# Mutations in a minibinder designed against dynein light chain

Target, dynein light chain: MADIKHDSPVSGEASSSPSQQTPKAVIKNVDMSEEMQQESMDIANAAIEKFSVEKDIASSIKKEFDRKYGPTWHVVVGKNFGSYVTHETKHFIYFYIGPLAFLIWRS

Starting binder: MKKKGKDIKIDEKGDINFYDIPEEKLKEYYKNMTKKEIVEEVVEETAEILGVKKSELEYKVENGGSVEIKKKSNKDKAYRMYLEGILEQ

Predicted structure:
Amino acid sequence: MADIKHDSPVSGEASSSPSQQTPKAVIKNVDMSEEMQQESMDIANAAIEKFSVEKDIASSIKKEFDRKYGPTWHVVVGKNFGSYVTHETKHFIYFYIGPLAFLIWRS
Amino acid sequence: MKKKGKDIKIDEKGDINFYDIPEEKLKEYYKNMTKKEIVEEVVEETAEILGVKKSELEYKVENGGSVEIKKKSNKDKAYRMYLEGILEQ
């Protein structure tokens, strides 16, 4: 955690510190290998940087998962929602990045 | 499932796919039920959907709003009900 020096002259450091500008993912519920958990969060972060509409973010993540791991992955991006799903064991994750919730599972 | 106030559909494979359930509908449906009653209903409904006895299921209740259910004889799939905000009340 870079404690950006309080009020350093260019305390933003925004010019070259991208890894410190995104909120960390907060995992709420998970049944997934550690490697795939990290990949899920990395792919989600990349999608947020490219798209602003929740459906586009979700579609981007789904396409990447289907490509990397084979079909059929499902992704919901949004805010508070209830869900009831069937998922393949070890292929489910639910986390937040900032105000957005990400539900990713294979079935 | 009329008394649950929601429309759960099962696909051709017998799987429960995602249901986007508005938070206010869930609150209304469960407003007169305790957390224990909600969990029991989810497990019973899952057993009925799967055509098995409850004794053939194992389940885990997690703080923060989920019930994870698996068949003891087949651990390839899990059935997960997630009720963020509802089970915390």
């Amino acid at each position: 955690m870079a404690d950006i020096k309080h009020d350093s002259p260019v305390s933003g450091e925004a010019s070259s510190s991208p890894s410190q500008q995104t909120p960390k993912a907060v995992i709420k519920n998970v049944d997934m290998s550690e490697e795939m958990q990290q990949e899920s969060m990395d792919i989600a972060n990349a999608a947020i940087e490219k798209f602003s509409v929740e459906k586009d973010i979700a579609s981007s993540i789904k396409k990447e998962f289907d490509r990397k791991y084979g079909p059929t992955w499902h992704v919901v991006v949004g805010k508070n929602f209830g869900s009831y799903v069937t998922h393949e064991t070890k292929h489910f994750i639910y986390f937040y990045i900032g105000p957005l919730a990400f539900l990713i599972w294979r079935s | 499932m009329k008394k649950k106030g929601k429309d759960i559909k099962i696909d051709e494979k017998g799987d429960i796919n995602f249901y986007d359930i508005p938070e206010e509908k869930l609150k209304e449906y469960y407003k007169n039920m305790t957390k224990k009653e909600i969990v029991e209903e989810v497990v019973e409904e899952t057993a009925e959907i799967l055509g098995v006895k409850k004794s053939e299921l194992e389940y885990k209740v997690e703080n923060g709003g989920s019930v994870e259910i698996k068949k003891k004889s087949n651990k390839d799939k899990a059935y997960r009900m997630y009720l963020e905000g509802i089970l915390e009340q």

All structures and effects described here are computed predictions, not measurements.

## 1. I16->L and R80->Y

The I16->L, R80->Y candidate looks, in prediction, like a far worse binder than the reference (the best design so far, here the starting one). Binder I16, in a loop, rests against target Y84 and pairs backbones with T86. Binder R80, in strand 4, hydrogen-bonds to target N29 and H87 and lies against F92. Tyrosine lacks arginine's charge and multiple donors, but the candidate cannot be placed reliably, so its contacts are unknown.

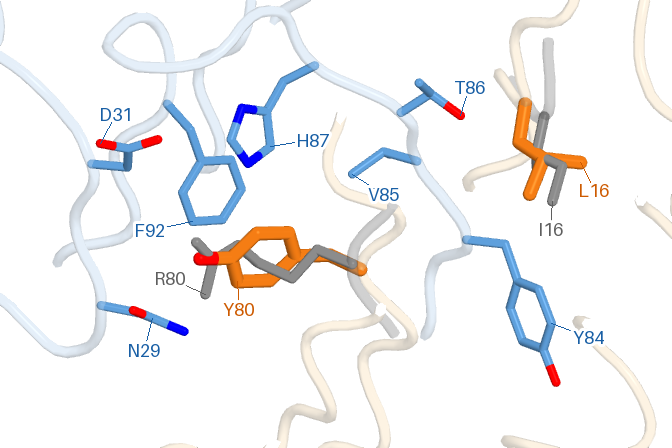
R80->Y and I16->L near target N29, Y84, T86 and H87, with old side chains gray, new ones orange and target residues blue. The close-ups each come from a single predicted structure, whose polar contacts are dashed; the discussion ignores those that don't recur across predictions.

## 2. T46->D and E62->R

After T46->D and E62->R, the binder is predicted to bind far more loosely. In the reference, T46 of helix 2 hydrogen-bonds to target Y84, and E62 of strand 2 to target N29. One mutation adds a charge beside an aromatic ring and the other reverses a charge. Either could be costly, and no dependable binding mode emerges to separate them.

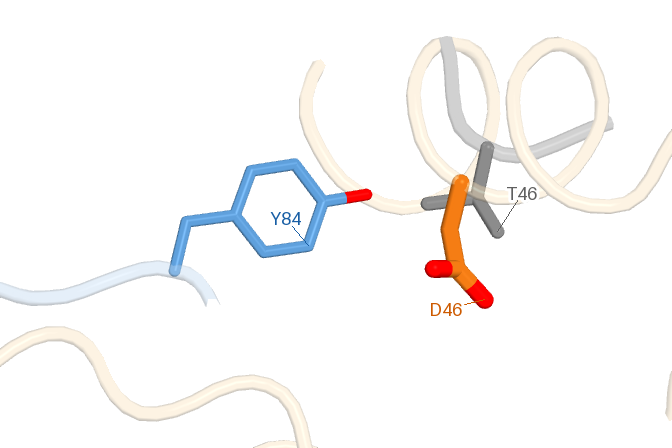
T46->D beside target Y84, with the candidate overlaid on the reference pose.

## 3. Y19->F, D76->E, R80->E and Y82->W

Once Y19->F, D76->E, R80->E and Y82->W are made, the binder is predicted to grip the target far more loosely than the reference does. Binder Y19 only grazes the target, whereas D76, R80 and Y82 pair backbones with target T89, V85 and S83. Glutamate at 80 may be repelled by target D31, and tryptophan at 82 may crowd target Y94, though the candidate's position is too uncertain to tell.

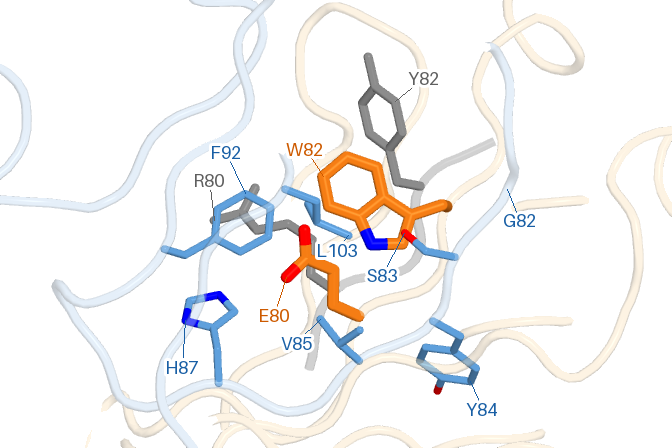
R80->E and Y82->W near target S83, V85, H87 and F92, overlaid on the reference pose.

## 4. I16->W and K77->M

Predicted binding by the I16->W, K77->M candidate trails far behind that of the reference. Binder I16 and K77 both meet target T86. A bulky indole may not fit the space isoleucine occupies, and methionine keeps lysine's reach but loses its charge. The model settles on no clear arrangement.

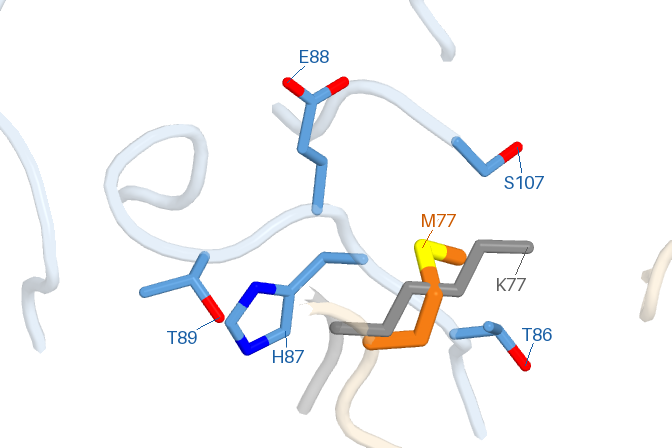
K77->M beside target T86, H87, E88 and T89.

## 5. K77->S

As modelled, the K77->S candidate looks like a far worse binder than the reference, with no trustworthy placement. This single mutation shows that the side chain at 77, in binder strand 4, matters. Serine is probably too short to cover target T86, and it also gives up a positive charge near target E88.

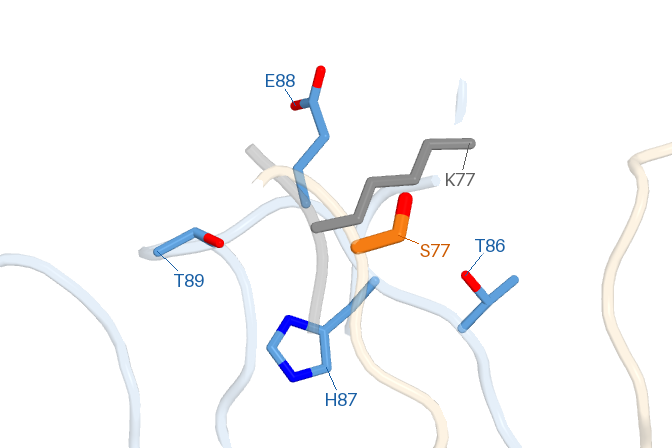
K77->S beside target T86, H87, E88 and T89.

## 6. D76->K, A78->Y, R80->F and M81->Y

After D76->K, A78->Y, R80->F and M81->Y, binding is expected to be far looser. These binder residues run along the target's edge strand: D76 pairs with target T89, A78 with H87 and R80 with V85, while M81 leans on Y84. Tyrosine may be too large for alanine's place, and phenylalanine cannot make arginine's side-chain hydrogen bonds. With the complex unresolved, no single cause can be assigned.

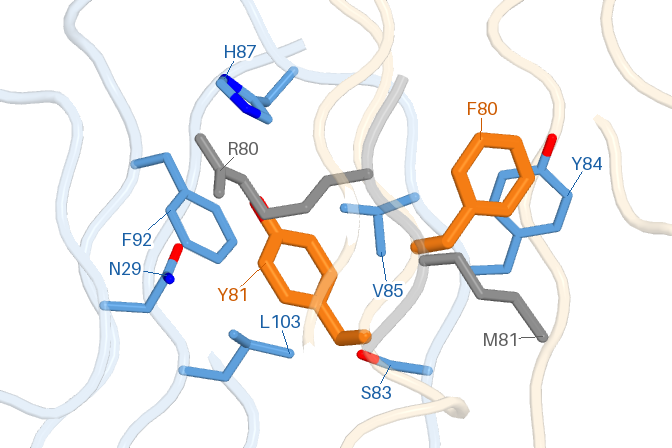
R80->F and M81->Y near target Y84, V85, H87 and F92, overlaid on the reference pose.

## 7. K75->Q and R80->I

Once K75->Q and R80->I are made, the predicted grip is looser than that of the reference. Binder K75 bonds to target T89 through its backbone, which glutamine could also do. Isoleucine suits a strand but offers no polar group to target N29 or H87. That makes position 80 the likelier cause, although the candidate's placement is unreliable.

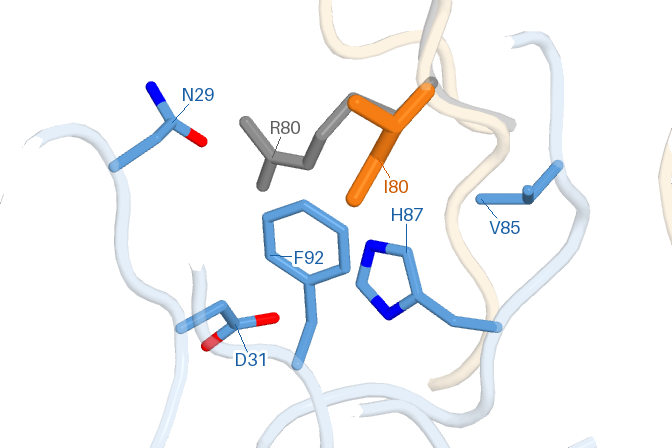
R80->I near target N29, D31, H87 and F92, overlaid on the reference pose.

## 8. F18->Y and R80->Y

Computed binding by the F18->Y, R80->Y candidate trails that of the reference. Binder F18, in strand 1, sits in a largely nonpolar patch that includes target V76, V85, L103 and W105. An added hydroxyl might lack a partner there, but the arginine is lost too, and no credible complex distinguishes the two effects.

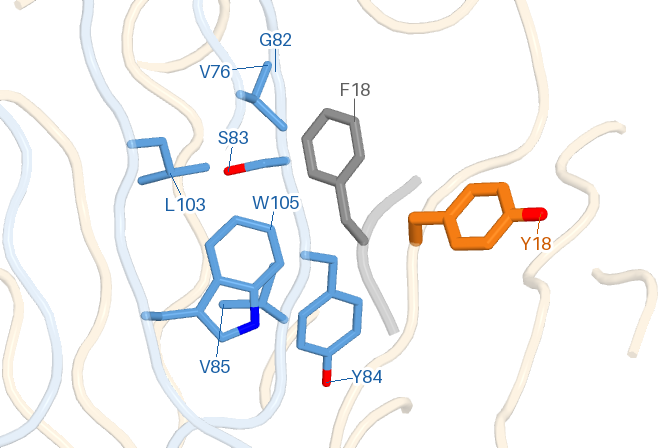
F18->Y near target V76, V85, L103 and W105, overlaid on the reference pose.

## 9. E62->R and E68->D

The E62->R, E68->D candidate looks far worse than the reference as a predicted binder. Binder E68, in strand 3, lies near the like-charged target D31, and aspartate shortens the side chain without removing that charge. Arginine again displaces the glutamate that bonds to target N29, a possible cause shared with candidate 2. The new contacts cannot be determined.

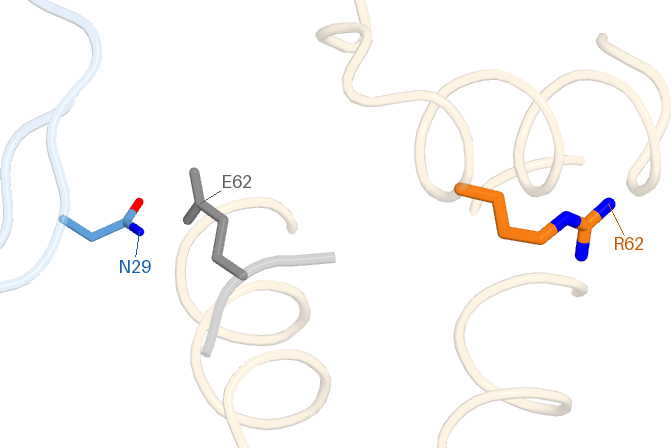
E62->R beside target N29, overlaid on the reference pose.

## 10. E62->M and M81->D

After E62->M and M81->D, the binder is expected to bind much more loosely and has no well-defined place on the target. Methionine is a poor substitute for glutamate's hydrogen bond to target N29. Aspartate puts a short, charged group where M81 covers target Y84, and it tends to disfavor strands. Either change could account for the loss.

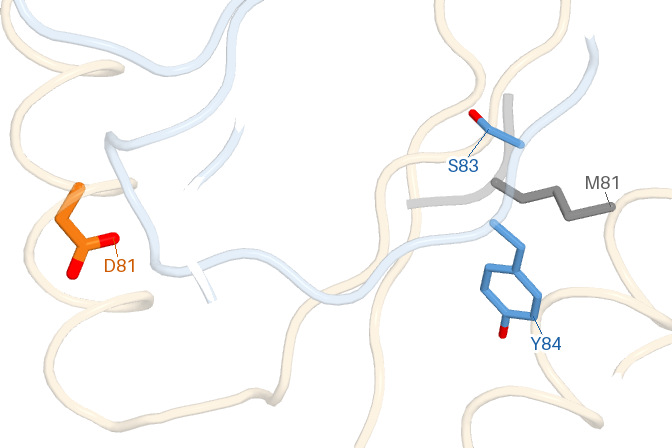
M81->D beside target S83 and Y84, overlaid on the reference pose.

## 11. Y19->T, D76->K, Y79->R and E84->S

Once Y19->T, D76->K, Y79->R and E84->S are made, the binder is expected to hold the target far more loosely than the reference does. Binder Y79 lies against target T86, and binder E84 hydrogen-bonds to target Y94 and Y96, which serine may not reach. The set also makes the binder more positive and removes the ring at 19. No firm complex is predicted, so the cause remains open.

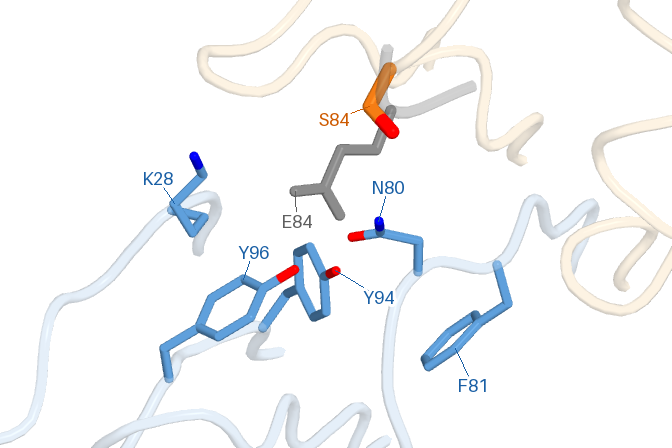
E84->S near target K28, Y94 and Y96, overlaid on the reference pose.

## 12. F18->V

Predicted binding by the F18->V candidate far surpasses that of the reference. Valine gives up phenylalanine's contacts with the nonpolar patch, but its backbone now pairs with target Y84. Binder Y19 takes over contact with target V76 and W105, and binder K13 bonds to the backbone of target S107. The smaller, strand-favoring residue apparently lets strand 1 realign, gaining backbone pairing while a neighboring ring covers the patch. This candidate becomes the reference.

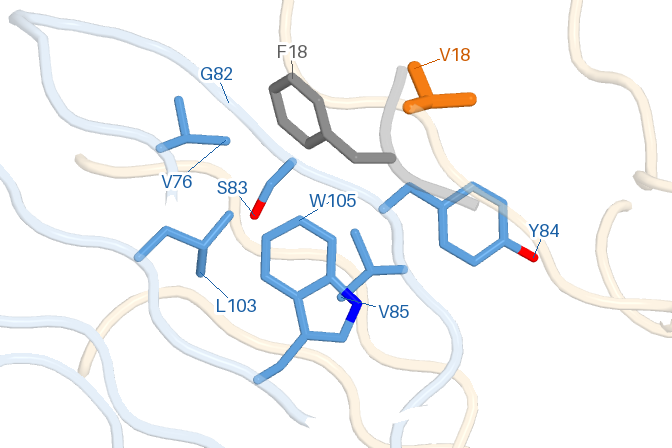
F18->V near target V76, Y84, L103 and W105.

## 13. D15->N

In prediction, the D15->N candidate looks like a far worse binder than the new reference, and its placement is unreliable. Binder D15 sits in a loop against target T86. Asparagine has nearly the same shape without the charge, so this contact does not explain so large an effect.

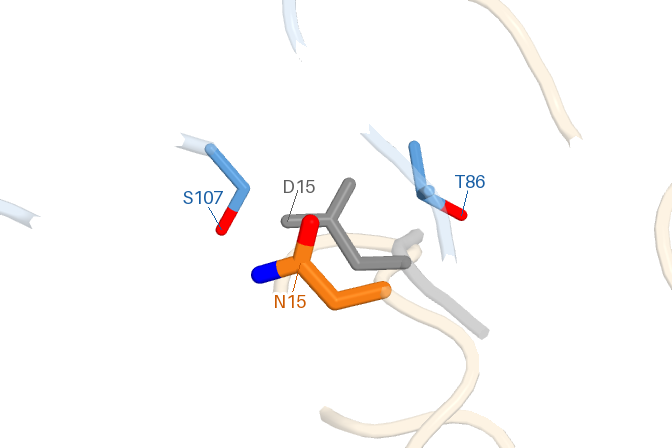
D15->N near target T86 and S107.

## 14. G5->L and Y82->Q

After G5->L and Y82->Q, the binder is predicted to bind tighter. Binder position 5, in a loop, makes no lasting target contact before or after. Q82 keeps the backbone pairing with target S83, trades contact with Y94 for F92, and hydrogen-bonds to target N29, while binder R80 loses its own bond to N29. A flexible amide plausibly suits this partly polar site, though leucine could help indirectly. Both mutations enter the reference.

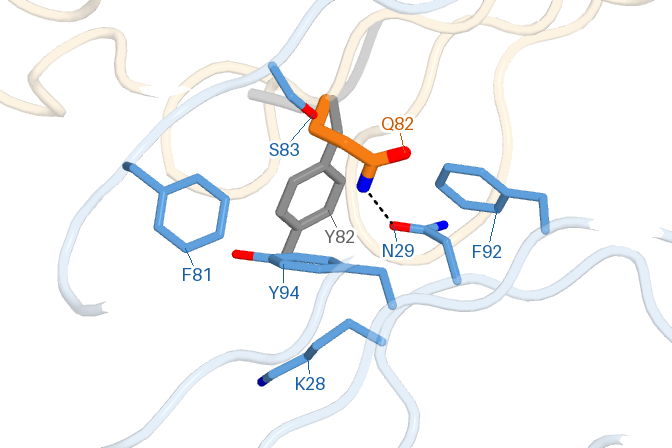
Y82->Q near target N29, S83, F92 and Y94.

## 15. D15->N and V18->P

Once D15->N and V18->P are made, the modelled grip is far looser than that of the reference. Binder N15 bonds to target S107 and P18 touches target W105, but the backbone pairings of 18 with target Y84 and of I16 with target T86 disappear. Binder I49 also leaves Y84. Proline has no backbone NH and probably disrupts the strand, although D15->N was already costly alone.

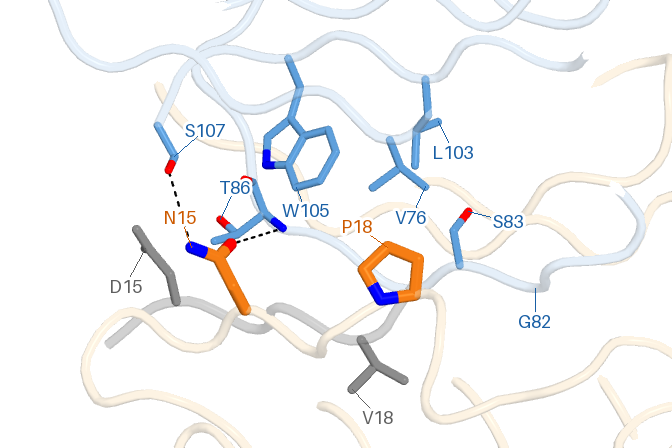
V18->P and D15->N near target T86, W105 and S107.

## 16. V18->E

Predicted binding by the V18->E candidate resembles that of the reference, which is retained. Glutamate preserves the backbone pairing with target Y84, and binder I21 gains contact with target S83. That such different side chains perform alike suggests that position 18 now contributes mainly through its backbone.

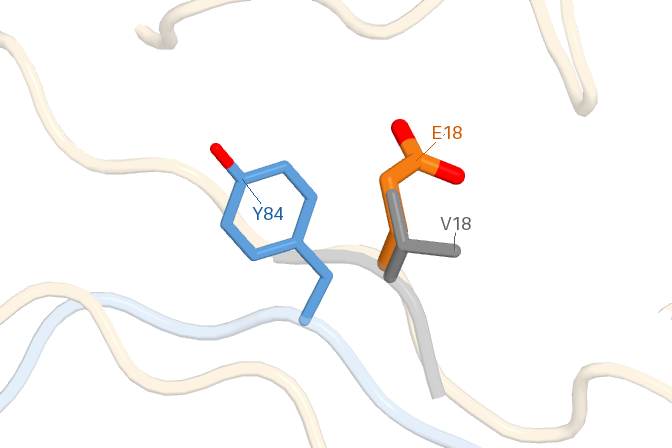
V18->E beside target Y84.

## 17. E23->L, D76->E, R80->V and E84->K

The E23->L, D76->E, R80->V, E84->K candidate looks, by computation, like a far worse binder than the reference. Binder L23 gains contact with target N80 and F81, E76 still pairs with target T89, and K84 still bonds to target Y96. V80 keeps its backbone pairing with target V85 but loses arginine's contacts with H87 and F92. That loss is a plausible cause, though the charge reversal at 84 could also contribute.

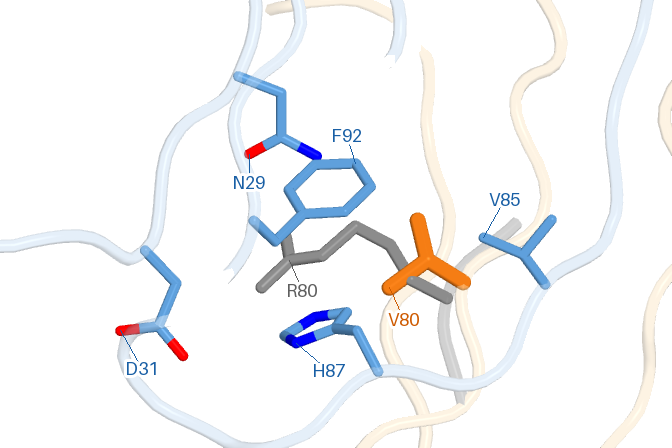
R80->V near target D31, V85, H87 and F92.

## 18. K4->L, D15->N, D20->G and M81->Y

After K4->L, D15->N, D20->G and M81->Y, the binder is expected to bind tighter. Binder L4 makes no persistent target contact, and N15 still rests on target T86. G20 pairs backbones with target G82, which aspartate only brushed, perhaps because glycine allows a closer approach. Y81 sets a ring against target Y84, which binder L5 now also touches.

Binder E23 and G64 gain hydrogen bonds to target N80 and N29, while those from binder K13 to target S107 and binder Q82 to target N29 are lost. No mutation can be credited alone, and the earlier penalty of D15->N evidently depends on context. All four are carried forward.

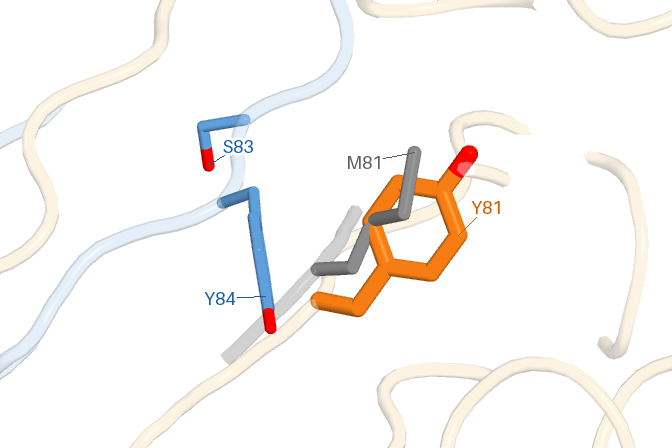
M81->Y beside target S83 and Y84.

## The resulting design and the target's preferences

Candidate 18 is the best overall, with a confidently modelled interface and far better predicted binding than the start. It carries K4->L, G5->L, D15->N, F18->V, D20->G, M81->Y and Y82->Q.

Final binder: MKKLLKDIKIDEKGNINVYGIPEEKLKEYYKNMTKKEIVEEVVEETAEILGVKKSELEYKVENGGSVEIKKKSNKDKAYRYQLEGILEQ

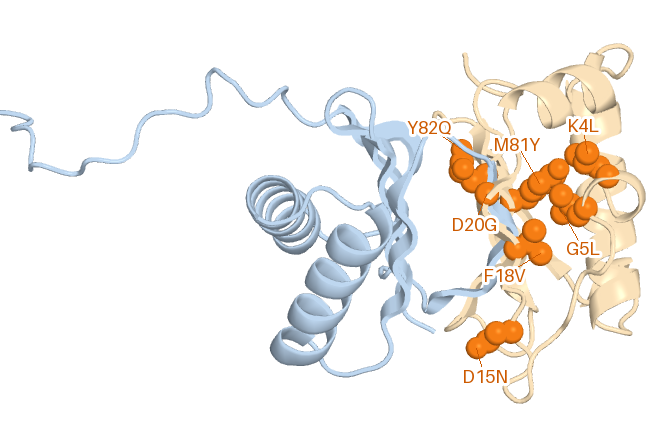
The final complex, with the target pale blue, the binder pale orange and side chains that differ from the start as orange spheres.

The predictions favor backbone pairing along target G82 to T89 from two binder segments. Binder 16, 18, 20 and 21 pair with target T86, Y84 and G82, while binder 76, 78, 80 and 82 pair with target T89, H87, V85 and S83. Valine or glutamate serves at binder 18, with the ring of binder Y19 covering target V76 and W105.

Target Y84 is best served by nonpolar and aromatic neighbors, including binder L5, I8, I16, I49 and Y81, plus a hydrogen bond from T46. The long side chain of binder K77 is favored against target T86. Binder R80 meets target H87 and F92 and, in the final model, forms a salt bridge with D31. Every candidate replacing it fares worse, though each carries other mutations. Polar binder residues suit the periphery, with Q82 near target N29, E84 bonding to target Y94 and Y96, and E88 pairing with target K28.

The predictions argue most directly against phenylalanine at binder 18 and serine at 77, and asparagine at 15 is unsafe without accompanying changes. Less certainly, because they appear only in combinations, they disfavor proline at 18, aspartate at 46 or 81 beside target Y84, and loss of the arginine at 80.